# Shaping a nanobody against Imm1

The target is Imm1, an immunity protein of a predicted polymorphic toxin system from Pseudonocardiaceae. Its site mixes oily and aromatic side chains with acidic ones, posing a chemical problem: how can a binder cover the nonpolar surface without stranding charges away from water?

Target sequence: MKTAAAGLLADGGADLRSLPLDLDLVDLLRTANAQRPKQAWTFYLDPSDRLAPSLTVGLNGPKGFVRWWTGKATLRPEMATLTGEYVDYWSGGHHFQSDIGEEVPAEYVFAVVVEFVATHRRPAWLRWEDNAA

Starting nanobody: QVQLVESGGGLVQAGDSLRLSCAASGRTSNLLLMGWFRQAPGKERERVASIFVLSGRTDYADSVKGRFTISRDNAKRTLYLQMNTLKPEDTAVYYCAALSPNGNLYWGQGTQVTVSS

All structures and binding outcomes here come from a computational model, not from measurement. Residues are numbered sequentially along each chain, rather than by an antibody scheme. Each round changes the nanobody and compares it with the reference, the best design so far.

## Round 1: G35→D

Does G35→D in CDR1 exceed, retain or fall short of the reference's binding?

It is predicted to fall far short. Glycine grazes the target's W125, whereas the aspartate variant finds no reliable placement. Added bulk and charge probably sit badly beside that ring.

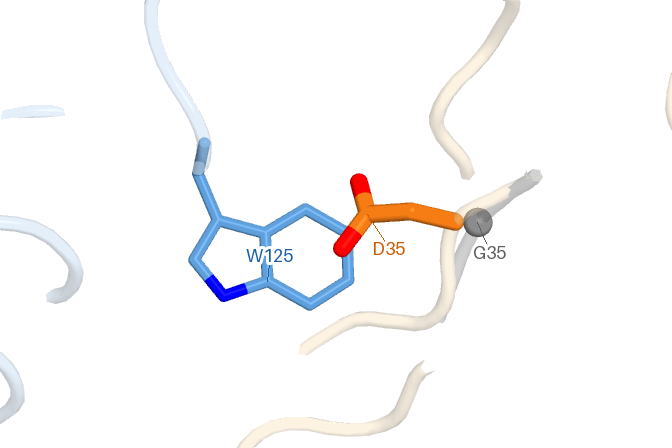
G35→D, overlaid on the earlier pose near W125, with the old side chain gray, the new orange and target residues blue. These views use one predicted model apiece and draw its polar contacts as dashes; the text follows the consensus of the predictions, so the two can differ.

## Round 2: F52→N

Does F52→N in CDR2 improve or worsen binding?

It worsens predicted binding greatly. Phenylalanine rests against the target's E107 and Y108, and with asparagine the model cannot settle on a pose. A small polar amide likely cannot replace the ring's broad surface.

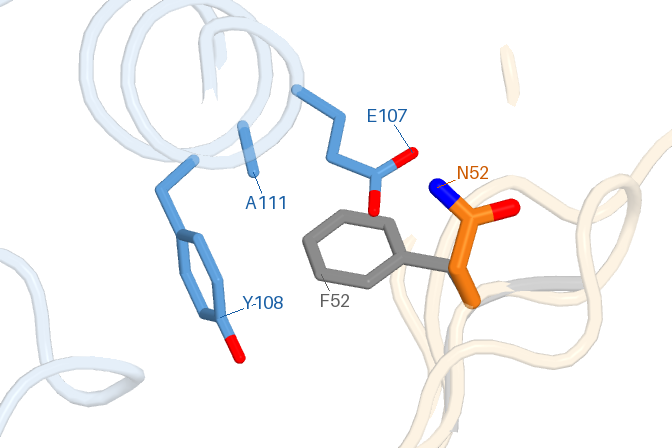
F52→N, overlaid on the earlier pose, with target E107, Y108 and A111.

## Round 3: S50→L and N102→R

How do S50→L in CDR2 and N102→R in CDR3 rate together?

Beneficial, the model suggests, and both enter the reference. Leucine, like serine, meets the target's W125, perhaps offering a better nonpolar match. Arginine, like asparagine, only brushes target V114 and A118. Elsewhere, binder L32 gains contact with target V114 while binder R47 loses W125. Neither change can be credited alone.

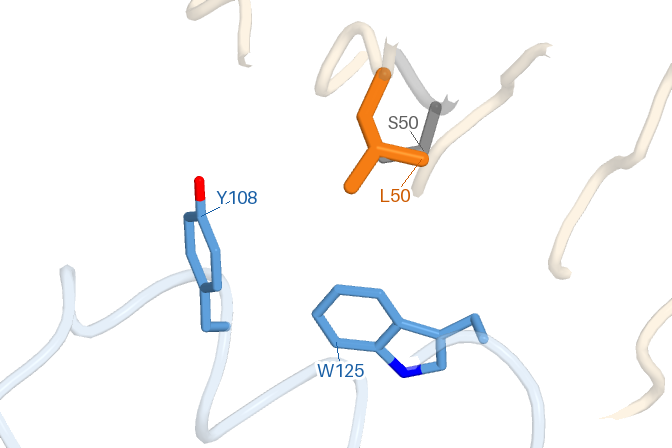
S50→L with target Y108 and W125.

## Round 4: P101→T

How does P101→T in CDR3 compare with the reference?

It exceeds it in predicted binding and is kept. Proline skims the target's V114, and threonine skims V26 too. The pose shifts: binder L32 moves to target A111, and binder R47 regains its hydrogen bond to the W125 backbone. Removing proline's constraint may let the loop settle differently.

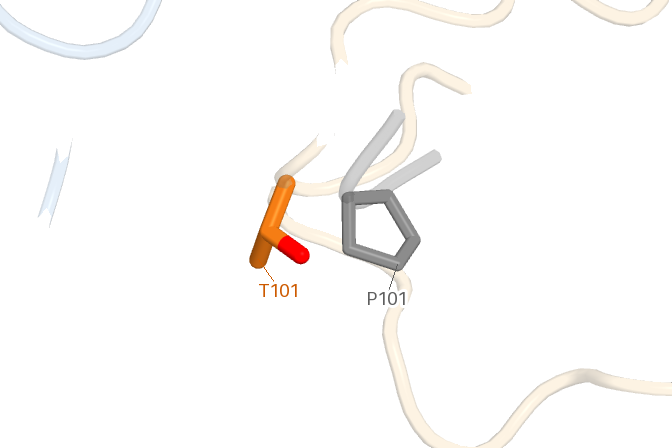
P101→T, with no target residue near enough to draw.

## Round 5: R57→K

Does R57→K in CDR2 help or hurt?

It hurts badly in the prediction. Arginine lies against the target's P105 and forms a salt bridge with E107, while lysine hardly reaches either. The charge is the same, so arginine's reach and flat tip probably matter.

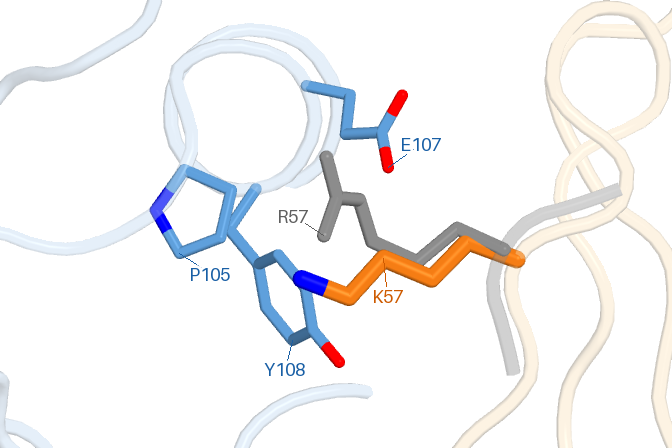
R57→K with target P105, E107 and Y108.

## Round 6: L99→I

How does L99→I in CDR3 rate?

Very harmful, by the model's estimate. Leucine spans the target's A111, V114, E115 and W125, but isoleucine keeps only W125. Both are equally large, so branching nearer the backbone seems to spoil the fit.

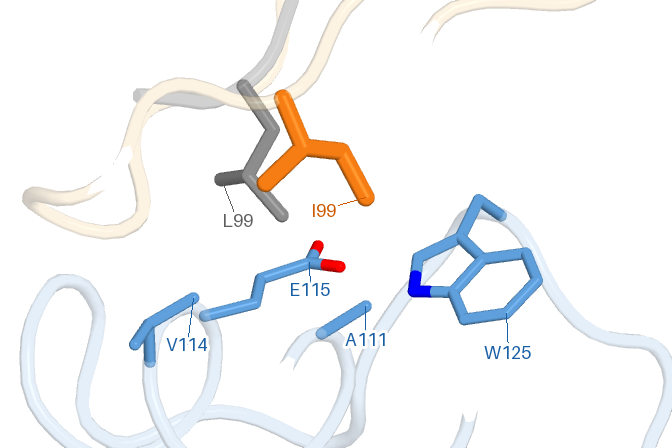
L99→I with target A111, V114, E115 and W125.

## Round 7: L33→M

Does L33→M in CDR1 match the reference's binding?

It is computed to fall well short. Methionine still touches the target's W125, as leucine does, but binder A97 and L99 lose that ring. Leucine's branched shape may keep these neighbors in place.

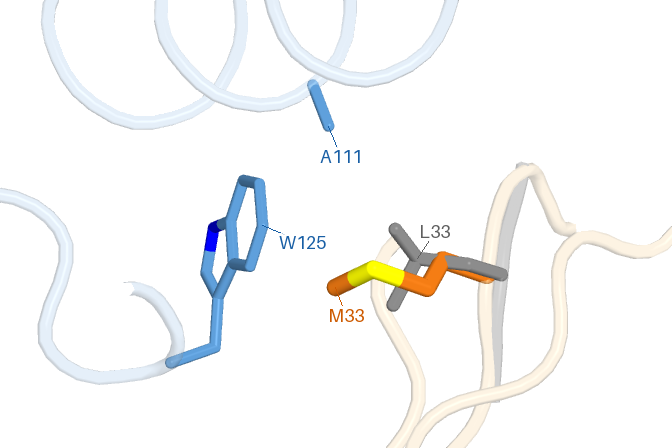
L33→M with target A111 and W125.

## Round 8: F52→Y and A97→P

Do F52→Y in CDR2 and A97→P in CDR3 improve or worsen binding?

They sharply worsen predicted binding. In the reference, F52 meets target E107 and Y108 and A97 meets W125; the variant has no dependable pose. The added hydroxyl, the stiffened backbone or both could be responsible.

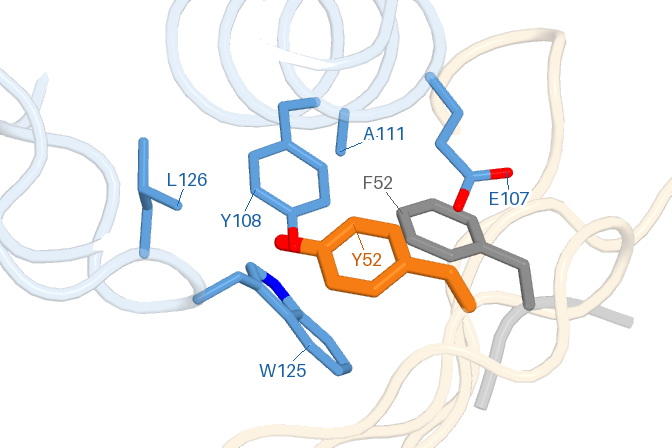
F52→Y with target E107, Y108, A111, W125 and L126.

## Round 9: R57→F

How does R57→F in CDR2 rate?

Harmful, the model indicates. Phenylalanine preserves contact with the target's P105 but gives up the salt bridge to E107. It fares less badly than lysine, suggesting that packing counts here alongside charge pairing.

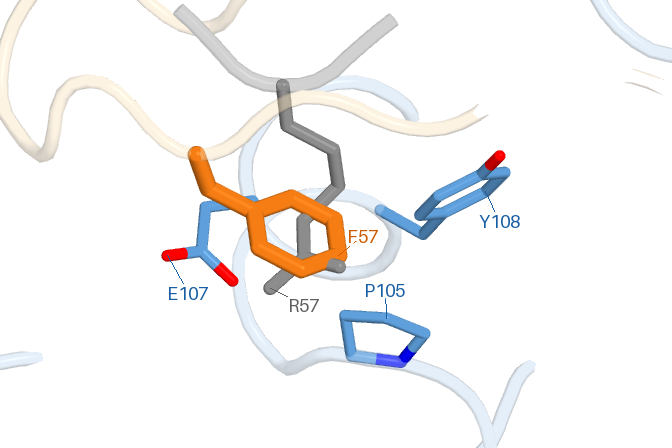
R57→F with target P105, E107 and Y108.

## Round 10: D59→N

Does D59→N in CDR2 exceed, retain or fall short of the reference's binding?

It falls short in the prediction. Both side chains hydrogen-bond to the target's Y108, though a neutral amide may do so more weakly. Binder F37 also loses target A124, and A97 loses W125, so the cause is uncertain.

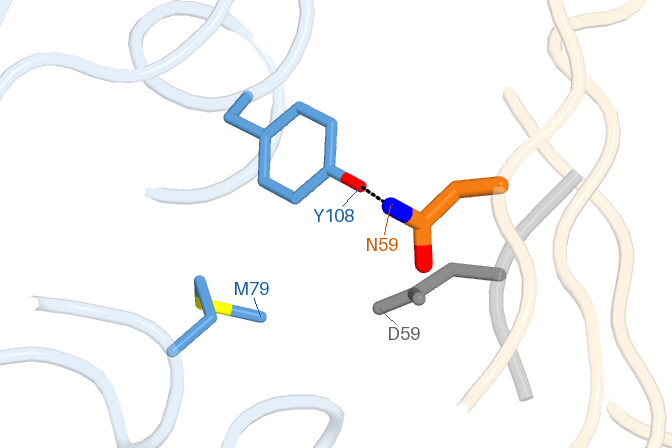
D59→N with target M79 and Y108.

## Round 11: L99→R

Does L99→R in CDR3 help or hurt binding?

It is expected to hurt severely. Arginine adds a salt bridge to the target's E115 and keeps V114, but abandons leucine's contacts with A111 and W125. Binder A97 and L105 lose W125 too. The charge pair apparently cannot repay that lost packing.

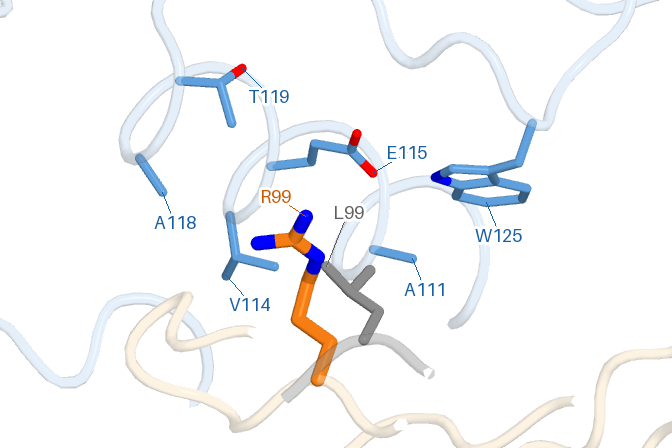
L99→R with target A111, V114, E115, A118, T119 and W125.

## Round 12: L33→E and G103→Y

How do L33→E in CDR1 and G103→Y in CDR3 rate together?

Strongly harmful, as modelled. L33 normally presses on the target's W125, while G103 grazes the helix from V114 to T119. The variant cannot be placed with confidence. Buried charge or tyrosine's bulk might explain this, but their effects are inseparable here.

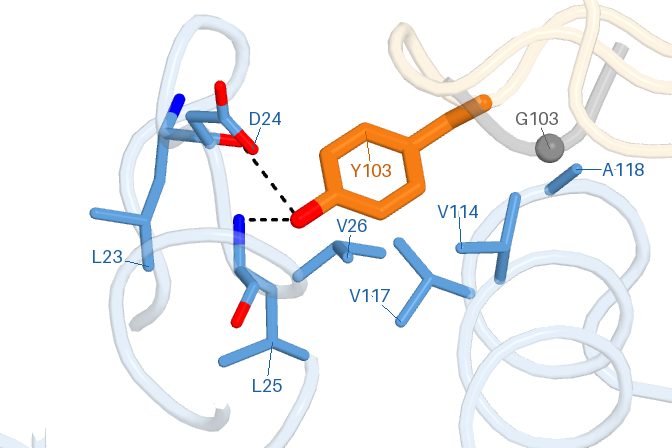
G103→Y with target L23 to V26, V114, V117 and A118.

## Round 13: S100→F

Where does S100→F in CDR3 stand against the reference?

Far below it in predicted binding. Neither side chain does more than brush the target's V114, so local contacts offer no explanation. Binder R47 and A97 lose their hold on target W125, hinting at an indirect disturbance.

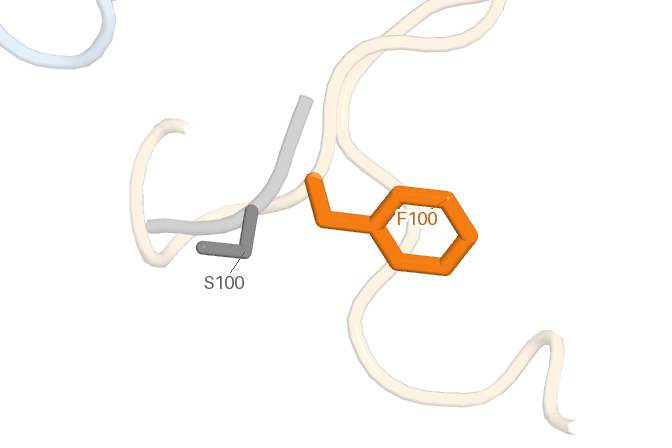
S100→F, with no target residue within drawing range.

## Round 14: A97→V

Does A97→V in CDR3 improve or worsen binding?

It worsens it markedly in the model. Alanine touches the target's W125, but valine makes no lasting target contact, and binder R47 loses its backbone hydrogen bond. Branching close to the main chain may disrupt the seating.

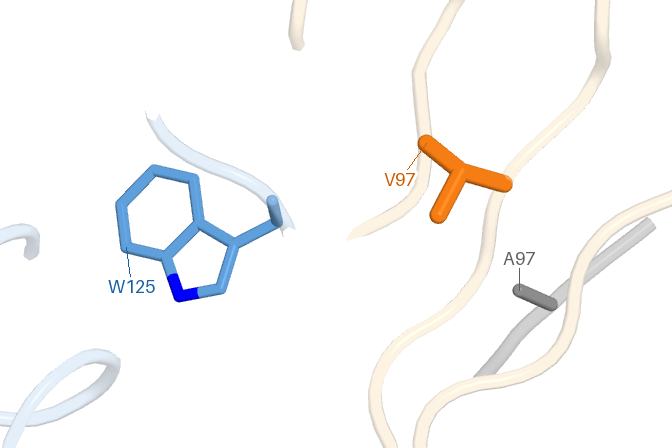
A97→V with target W125.

## Round 15: G103→S

How does G103→S in CDR3 rate?

Beneficial, by prediction, and it joins the reference. Where glycine only skims the helix, serine nestles against the target's V114 and V117. Binder T101 gains hydrogen bonds to target D24 and the L25 backbone, and binder L33 reaches A111. A small side chain plausibly fills a gap and steadies the loop.

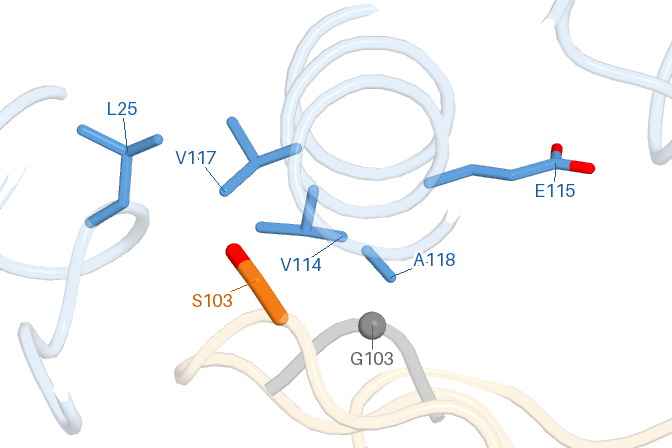
G103→S with target L25, V114, E115, V117 and A118.

## Round 16: G35→P

Does G35→P in CDR1 bind better or worse than the reference?

Worse, the model predicts. Proline, like glycine, scarcely touches the target's W125, yet binder A97 and L105 lose that ring. Together with the aspartate result, this suggests little room for a side chain.

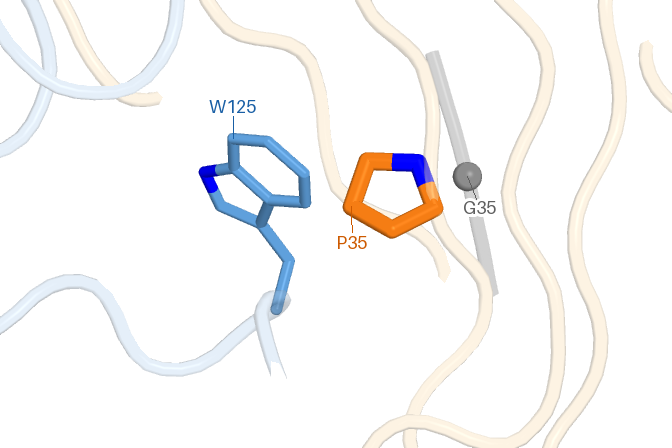
G35→P with target W125.

## Round 17: A97→Y

Does A97→Y in CDR3 improve or worsen binding?

Neither; it looks neutral in the prediction, and alanine stays. Tyrosine trades contact with the target's W125 for a hydrogen bond to E115. Binder R102 gains a salt bridge to target D24, while binder L99 and L105 lose W125. These shifts seem to cancel, so size alone cannot explain valine's result.

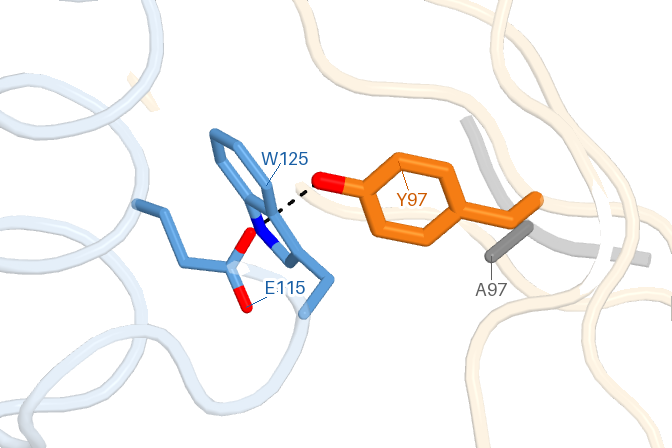
A97→Y with target E115 and W125.

## Round 18: S103→D and L105→N

How do S103→D and L105→N, both in CDR3, rate together?

Very harmful, according to the model. They replace the serine against target V114 and V117 and the leucine against W125, and no credible pose remains. Both increase polarity beside nonpolar surface, so either could be at fault.

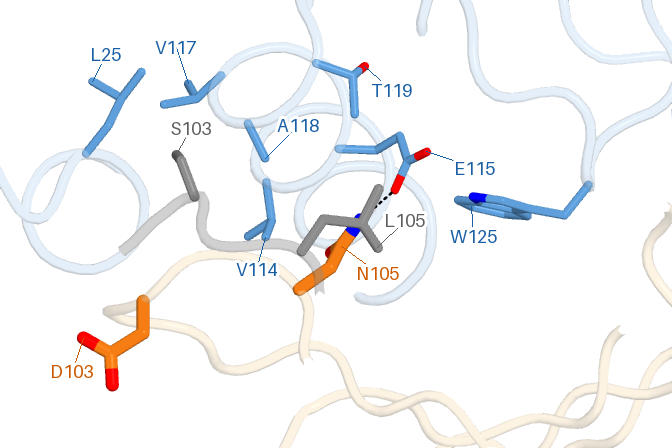
S103→D and L105→N with target L25, V114, E115, V117, A118, T119 and W125.

## What does this target want from a binder?

The best design carries S50→L, P101→T, N102→R and G103→S. It is predicted to bind far better than the start, with a confidently modelled interface.

Final nanobody: QVQLVESGGGLVQAGDSLRLSCAASGRTSNLLLMGWFRQAPGKERERVALIFVLSGRTDYADSVKGRFTISRDNAKRTLYLQMNTLKPEDTAVYYCAALSTRSNLYWGQGTQVTVSS

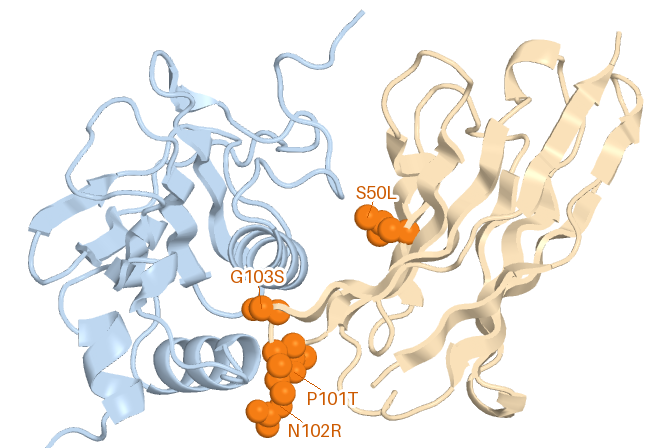
The final complex, with the target pale blue, the binder pale orange and the changed side chains as orange spheres.

The predictions favor a close nonpolar fit around the target's W125, supplied by binder L33, F37, L50, A97, L99 and L105, with R47 hydrogen-bonding to its backbone. Shape appears critical: leucine is preferred at binder positions 33 and 99, and glycine at 35.

Around target E107 and Y108, they favor an aromatic ring at binder position 52, arginine at 57 and aspartate at 59. In CDR3, they favor a small serine at 103 against target V114 and V117, and threonine at 101 bonding to target D24 and the neighboring backbone. Binder R102 ends up paired with target D22, though its contribution is never isolated.

The predictions discourage charge beside W125, bulk at binder position 100, valine at 97 and salt bridges bought at the expense of packing. Even look-alike swaps, such as lysine for arginine or isoleucine for leucine, can cost much of the predicted fit.